# Shaping a nanobody against an integration host factor-like protein

The target is an integration host factor-like helix-two turn-helix domain-containing protein, or possibly one domain of it: MIPNLTTEQRRANLEKAKAARQRRAAILKGVADGSYSVPDVLNMAGTDDAVARMKVFTLIKAAPGYGFARTQQTMKRLHIAESRRIRGLGANQRAALVEAFS

The starting binder is a nanobody (VHH): EVQLVESGGGLVQPGGSLRLSCAASGFTFSDYAMSWVRQAPGKGLEWIGRIFIGGSANYNPSLQSLVTISRDNSKNTLYLQMNSLRAEDTATYYCARNKKGNGGVLDYWGQGTTVTVSS

Predicted starting complex, target first:
Amino acid sequence: MIPNLTTEQRRANLEKAKAARQRRAAILKGVADGSYSVPDVLNMAGTDDAVARMKVFTLIKAAPGYGFARTQQTMKRLHIAESRRIRGLGANQRAALVEAFS
Amino acid sequence: EVQLVESGGGLVQPGGSLRLSCAASGFTFSDYAMSWVRQAPGKGLEWIGRIFIGGSANYNPSLQSLVTISRDNSKNTLYLQMNSLRAEDTATYYCARNKKGNGGVLDYWGQGTTVTVSS
């Protein structure tokens, strides 16, 4: 059952989605330029829903030295599905990812 | 004005430990990654490591077993813990701020503190 949304509710939802995309883009830029580490971003996800919904693949690929192939290889080695989001990481997978980027 | 002031240097015996501090002022410390760099007498600059905004750190692989970088944002202070020091660790140790937007560039430096490792 899909709830009825008012025009105001739809506009608010679109602004929230835009803000989340902007937040994720800013975080990824910080990973690329060395302001944030991958472990930093994993920690942020505990209190930042926009970050928690980020794909792990997207996060790793933003790190300096990580192109598509190296990211894919790392995800495979750590047993993390390519579609996995940060909020969906198991404890062992999270620990392994932190270790790989320490 | 941005200021970084290192302290805690001095004479230490081989095998000893030392903790250096860097007091930061004139900017929002918690918004910046921070680095330690050293320069041995007559040598070039050697990057030690960087602590990121979120508190994790990475290190020059050759120094990783000897050093730990930490920060206390409530005190605007960066720390460098050094263990198992050797004569070759004798150097001037600098605190530096990583530039926003280009974290590989160090835009402000402290005056340095000298560590001498000698019997």

The site comprises the target's loop residues G34, S35, Y36, S37 and S102, together with D33, P39, D40 and F101 in helices. The starting binder meets it with two of its three binding loops: CDR2 lies along target G34 to S37 and hydrogen-bonds to D40, while CDR3 hydrogen-bonds to target D33.

Every structure and every effect on binding described here is computed, not measured. Residues are numbered sequentially along each chain, not by an antibody scheme. Each step is compared with the reference, the best design so far.

## 1. R50L + G101E

What happens when CDR2 loses a positive charge and CDR3 gains a negative one? The variant ranks lower. In the reference, binder R50 only grazes target G34, while the backbone of G101 hydrogen-bonds to target D33. The variant has no reliable placement on the target. Glutamate might repel the acidic D33, but either replacement could be responsible.

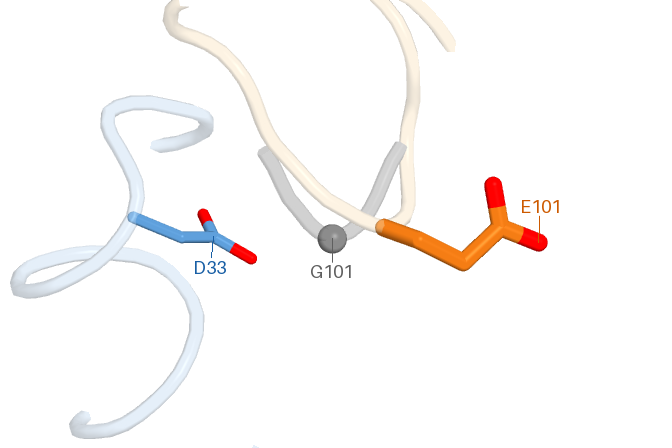
G101E beside target D33, with the variant laid onto the earlier pose (old side chain gray, new one orange, target residues blue). The close-ups each come from a single predicted structure, whose polar contacts are dashed; only those that persist from model to model count as bonds in the text.

## 2. G54Y + G103Y

How do tyrosines fare in place of two glycines? The pair is predicted to be harmful. Both glycines make hydrogen bonds through their backbones, G54 to target D40 and G103 to the backbone of target D33. Large rings could disturb such close approaches, though the variant's position is too uncertain to tell.

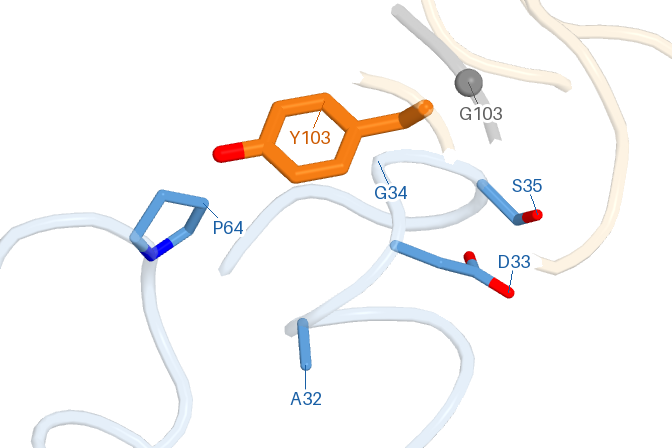
G103Y with target A32, D33, G34, S35 and P64.

## 3. F52Y + G103K

What about a hydroxyl on the ring at 52 and a lysine at 103? This design is superior by the score and becomes the reference. Y52 rests against target G34 to S37, as F52 does. K103 gives up glycine's backbone bond to target D33 and finds no lasting partner, while the hydrogen bond from binder G101 shifts to the backbone of D33. CDR3 may settle more comfortably this way, but neither replacement can be credited alone.

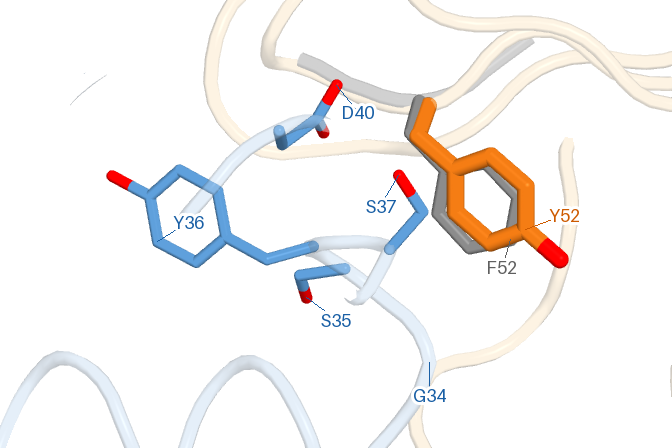
F52Y with target G34 to S37 and D40.

## 4. Y52W + G54V

How does a larger ring at 52 work with valine at 54? The design ranks far lower. The reference lays Y52 along target G34 to S37 and bonds the G54 backbone to target D40, whereas the variant cannot be placed with confidence. Added bulk at two nearby positions may crowd CDR2.

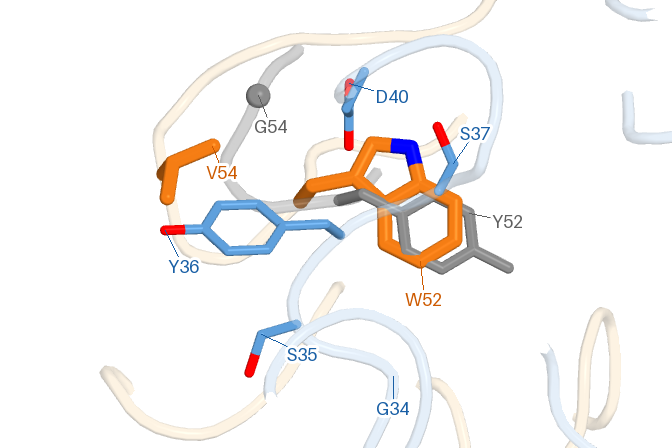
Y52W + G54V with target G34 to S37 and D40.

## 5. Y52R + G54A

And if the same positions take arginine and alanine? That is predicted to be very harmful. No dependable complex emerges, leaving both the contact with the target loop and the bond to target D40 in doubt. A flexible, charged arginine may be a poor substitute for a flat ring, although alanine could share the blame.

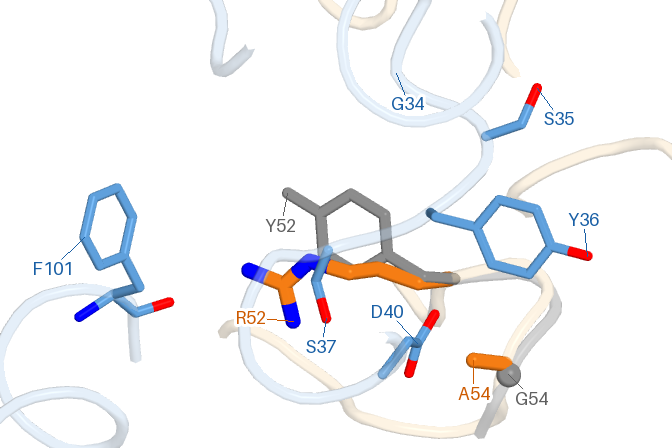
Y52R + G54A laid onto the earlier pose, with target G34 to S37, D40 and F101.

## 6. G101R + N102F

What do arginine and phenylalanine bring to CDR3? The result is inferior by the score. Where G101 pairs with the backbone of target D33, R101 sits near target K29, and the two positive charges probably repel. Binder N102 only brushes target A32 and P64, and F102 makes no stable contact to compensate.

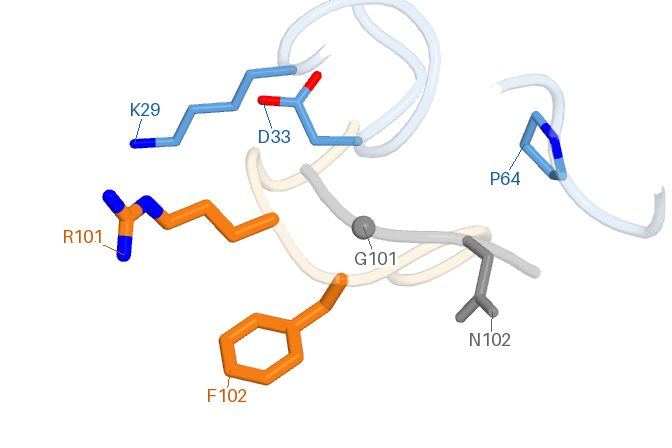
G101R + N102F with target K29, D33 and P64.

## 7. I53L + G54L

What follows from adjacent leucines in CDR2? They are predicted to be harmless, ranking about level with the reference, which stays unchanged. L53 keeps isoleucine's backbone bond with target S35 and its packing against S35 and Y36. L54 trades glycine's hydrogen bond to target D40 for packing against Y36, D40 and M44. The new packing may offset the lost bond.

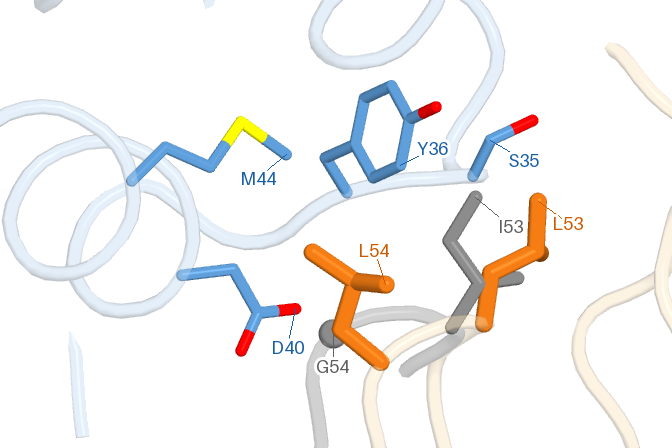
I53L + G54L with target S35, Y36, D40 and M44.

## 8. G101Y

How does tyrosine do at 101 on its own? It ranks far lower. G101 bonds backbone to backbone with target D33, but with tyrosine there is no convincing bound arrangement. Glycine takes little room and allows backbone angles that other residues resist, and either property could matter here.

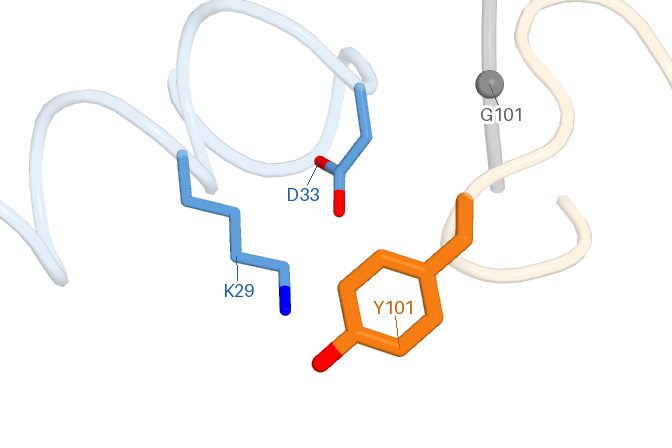
G101Y with target K29 and D33.

## 9. G55V + G101Y

What if that tyrosine comes with valine at 55? The pair is far inferior by the score. In the reference, G55 lies just within reach of target D40 and G101 bonds to target D33; the variant's placement is unresolved. Since G101Y alone causes a large drop, this says little about valine.

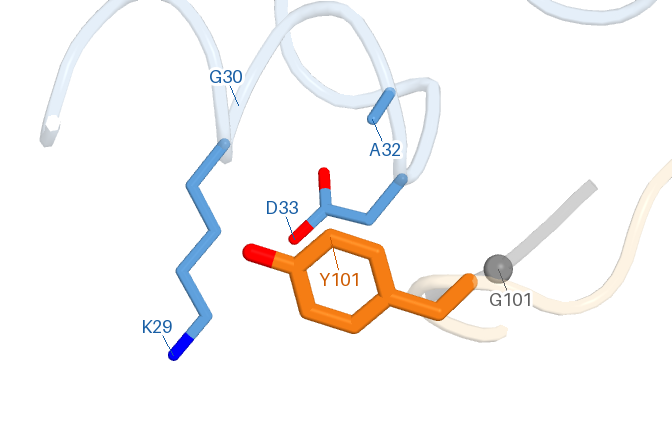
G101Y laid onto the earlier pose, with target K29, G30, A32 and D33.

## 10. G101R

What does arginine at 101 do when N102 is left alone? It is predicted to be very harmful. In place of glycine's backbone pairing with target D33, there is no trustworthy interface to inspect. Acidic, basic and aromatic residues here have all appeared in lower-ranking designs, which suggests a need for glycine's size or flexibility more than a particular charge.

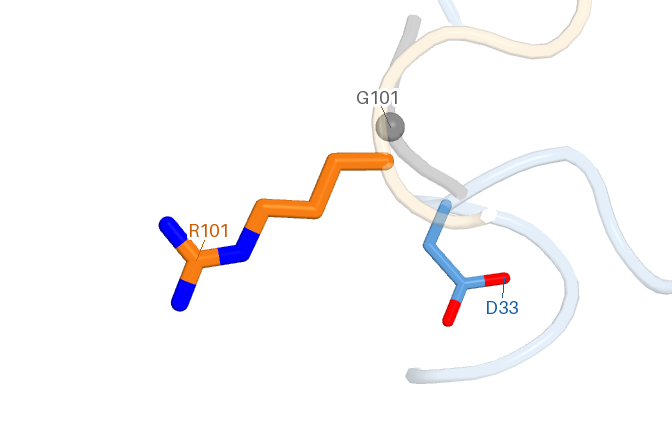
G101R laid onto the earlier pose, with target D33.

## 11. G54P

What comes of stiffening CDR2 with proline? The variant ranks far lower. G54 offers its backbone to target D40, whereas the proline design finds no well-defined position. Proline lacks a backbone NH and restricts the loop's shape, so it may lose that bond without supplying the packing seen with leucine.

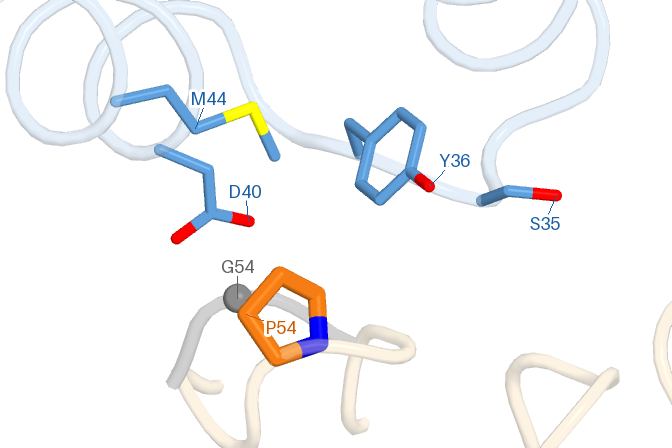
G54P with target S35, Y36, D40 and M44.

## 12. G54A + N102H

How about a methyl group at 54 and histidine at 102? Together they are inferior by the score. The reference has the G54 bond to target D40 and only glancing contact from N102 to target A32 and P64. The variant's contacts are uncertain. Alanine may disturb the turn while being too short to pack as leucine does, but its effect is not isolated.

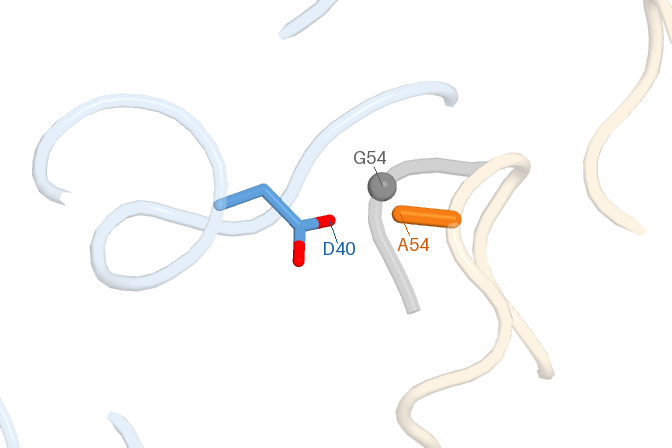
G54A with target D40.

## 13. D31P

What does proline do at position 31 in CDR1? This replacement is predicted to be very harmful. Binder D31 scarcely meets target S35, yet the variant has no reliable fit to the target. So faint a contact does not explain the drop; a change in the loop's shape is one possibility.

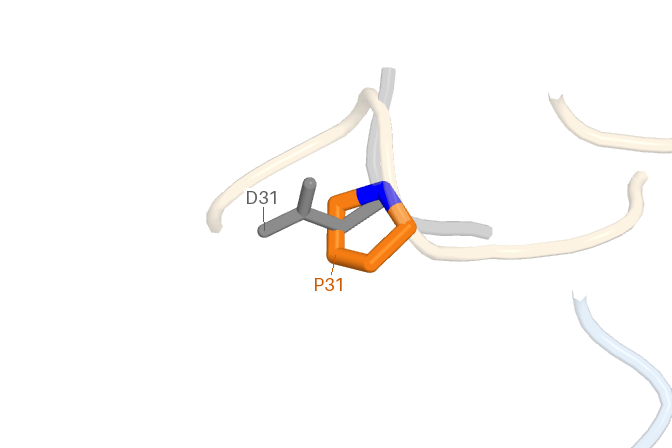
D31P, with no target residue close enough to be drawn.

## 14. I53V

What happens when the side chain at 53 is shortened by one carbon? The design ranks far higher and becomes the reference. Like isoleucine, valine bonds to the backbone of target S35 and nestles against S35 and Y36, so the contacts do not explain the gain. The smaller side chain may simply fit more easily than isoleucine or leucine.

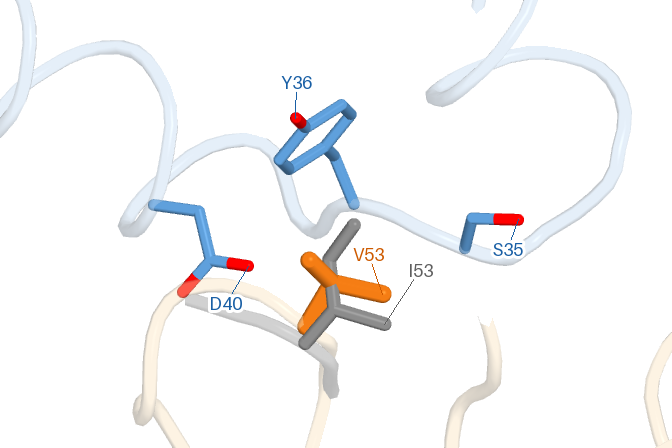
I53V with target S35, Y36 and D40.

## 15. N58Y

How does tyrosine fare at the end of CDR2? By the score, it is inferior. N58 skims target F101 and S102, while Y58 presses against S102. The closer contact does not account for the decline, and shows that touching more of the target need not improve predicted binding.

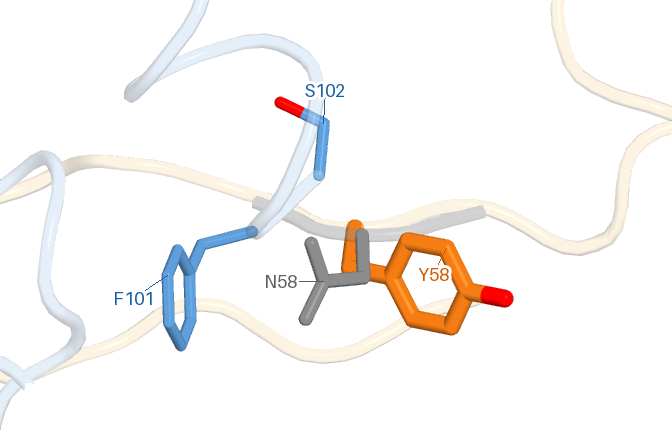
N58Y with target F101 and S102.

## 16. A33P + K103L

What about proline at 33 in CDR1 with leucine at 103 in CDR3? The pair is predicted to be helpful and is carried into the reference. Binder A33 hardly reaches target G34 and S35, whereas P33 sits against S35, which binder Y52 now ceases to pack against. L103 rests on target G34, where K103 has no steady partner. Both new nonpolar contacts could contribute, and their effects cannot be separated.

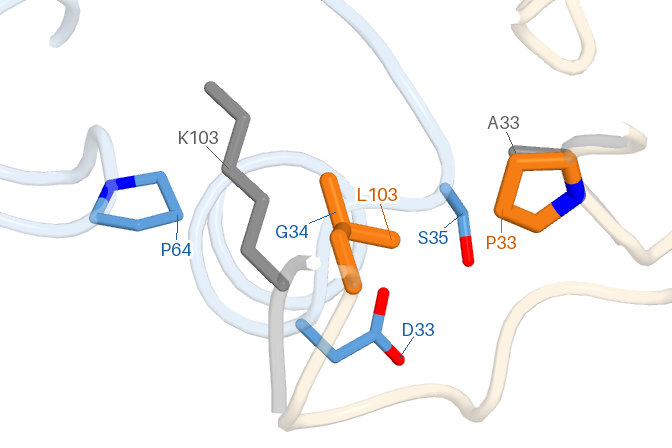
A33P + K103L with target D33, G34, S35 and P64.

## 17. Y52H

How does a smaller, more polar ring perform at 52? Histidine ranks lower. It keeps tyrosine's contact with target Y36 and S37, but exchanges packing against target G34 for a hydrogen bond to that residue's backbone. The bond apparently does not repay the loss of ring surface.

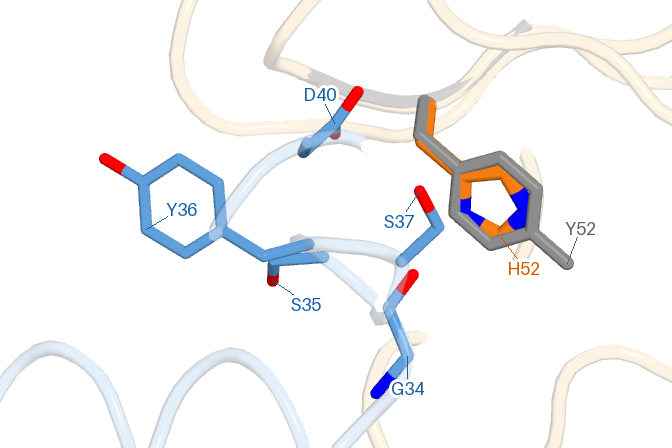
Y52H with target G34 to S37 and D40.

## 18. P33S + K100G

What if the binder takes serine at 33 and glycine at 100? The design is far inferior by the score. In the reference, P33 leans on target S35 and K100 on target D33; the variant cannot be positioned reliably. Both replacements remove packing surface and add flexibility, so either might loosen the interface.

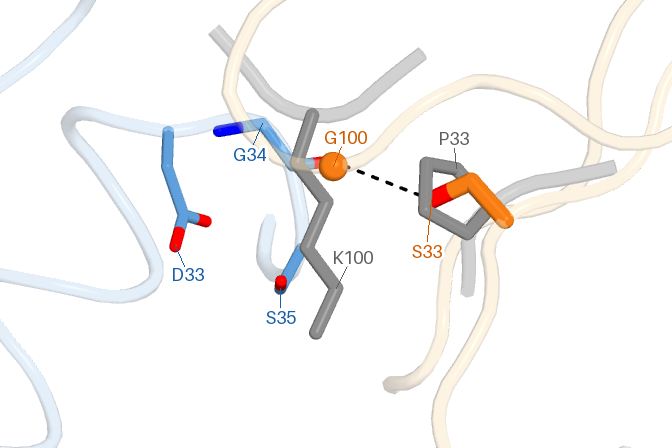
P33S + K100G with target D33, G34 and S35.

## 19. K100P

What does proline do at 100? It is predicted to be harmful. P100 lies against target D33 just as K100 does, so packing alone gives no explanation. Losing a positive charge near that aspartate, or constraining the backbone beside binder G101, may be the cost.

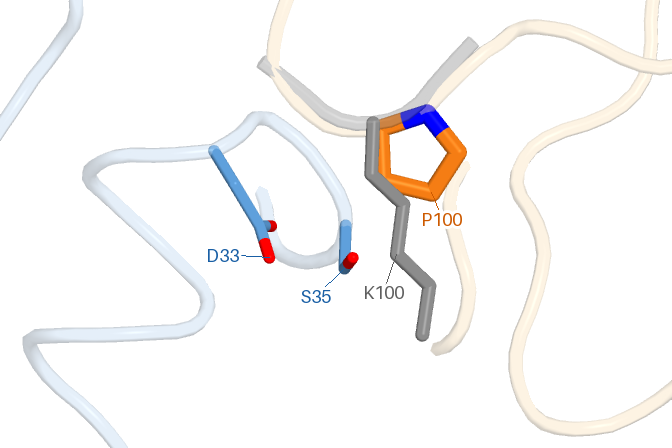
K100P with target D33 and S35.

## The resulting design

The best design comes from step 16 and ranks far higher than the start. It carries A33P + F52Y + I53V + G103L, and its interface is predicted with confidence.

Its sequence is: EVQLVESGGGLVQPGGSLRLSCAASGFTFSDYPMSWVRQAPGKGLEWIGRIYVGGSANYNPSLQSLVTISRDNSKNTLYLQMNSLRAEDTATYYCARNKKGNLGVLDYWGQGTTVTVSS

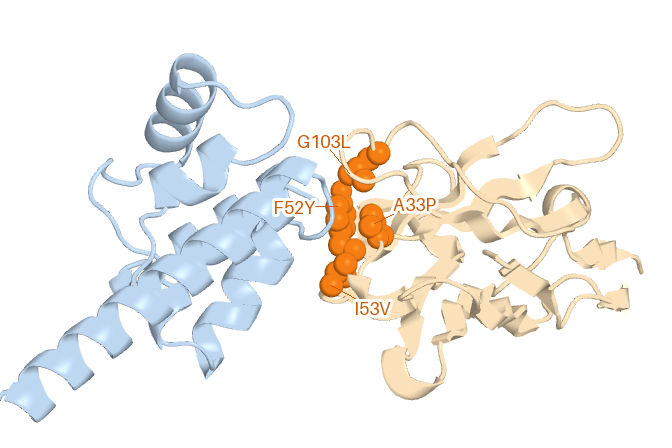
The whole final complex, with the target pale blue, the binder pale orange and side chains that differ from the start as orange spheres.

## What this target wants from a binder

The predictions favor a binder that follows target D33 to S37 closely and supplies hydrogen bonds to target D40. CDR2 carries much of this interface. It is best served by tyrosine at 52 over the target loop and a compact valine at 53, whose backbone pairs with target S35. The backbones of binder G54, G55 and S56 bond to target D40, and the small polar side chain of S56 reaches target S37 and D40.

In CDR3, the predictions favor lysine at 100 and glycine at 101 against target D33. As a pair, the nonpolar binder residues P33 and L103 add packing against target S35 and G34.

They argue against replacing binder G101, placing proline at 31, 54 or 100, and using histidine at 52 or tyrosine at 58. Tryptophan and arginine at 52 also look unpromising, though each appears only alongside a replacement at 54. Glycine is the safest choice at 54, where only leucine, accompanied by I53L and making new packing contacts, leaves predicted binding about unchanged.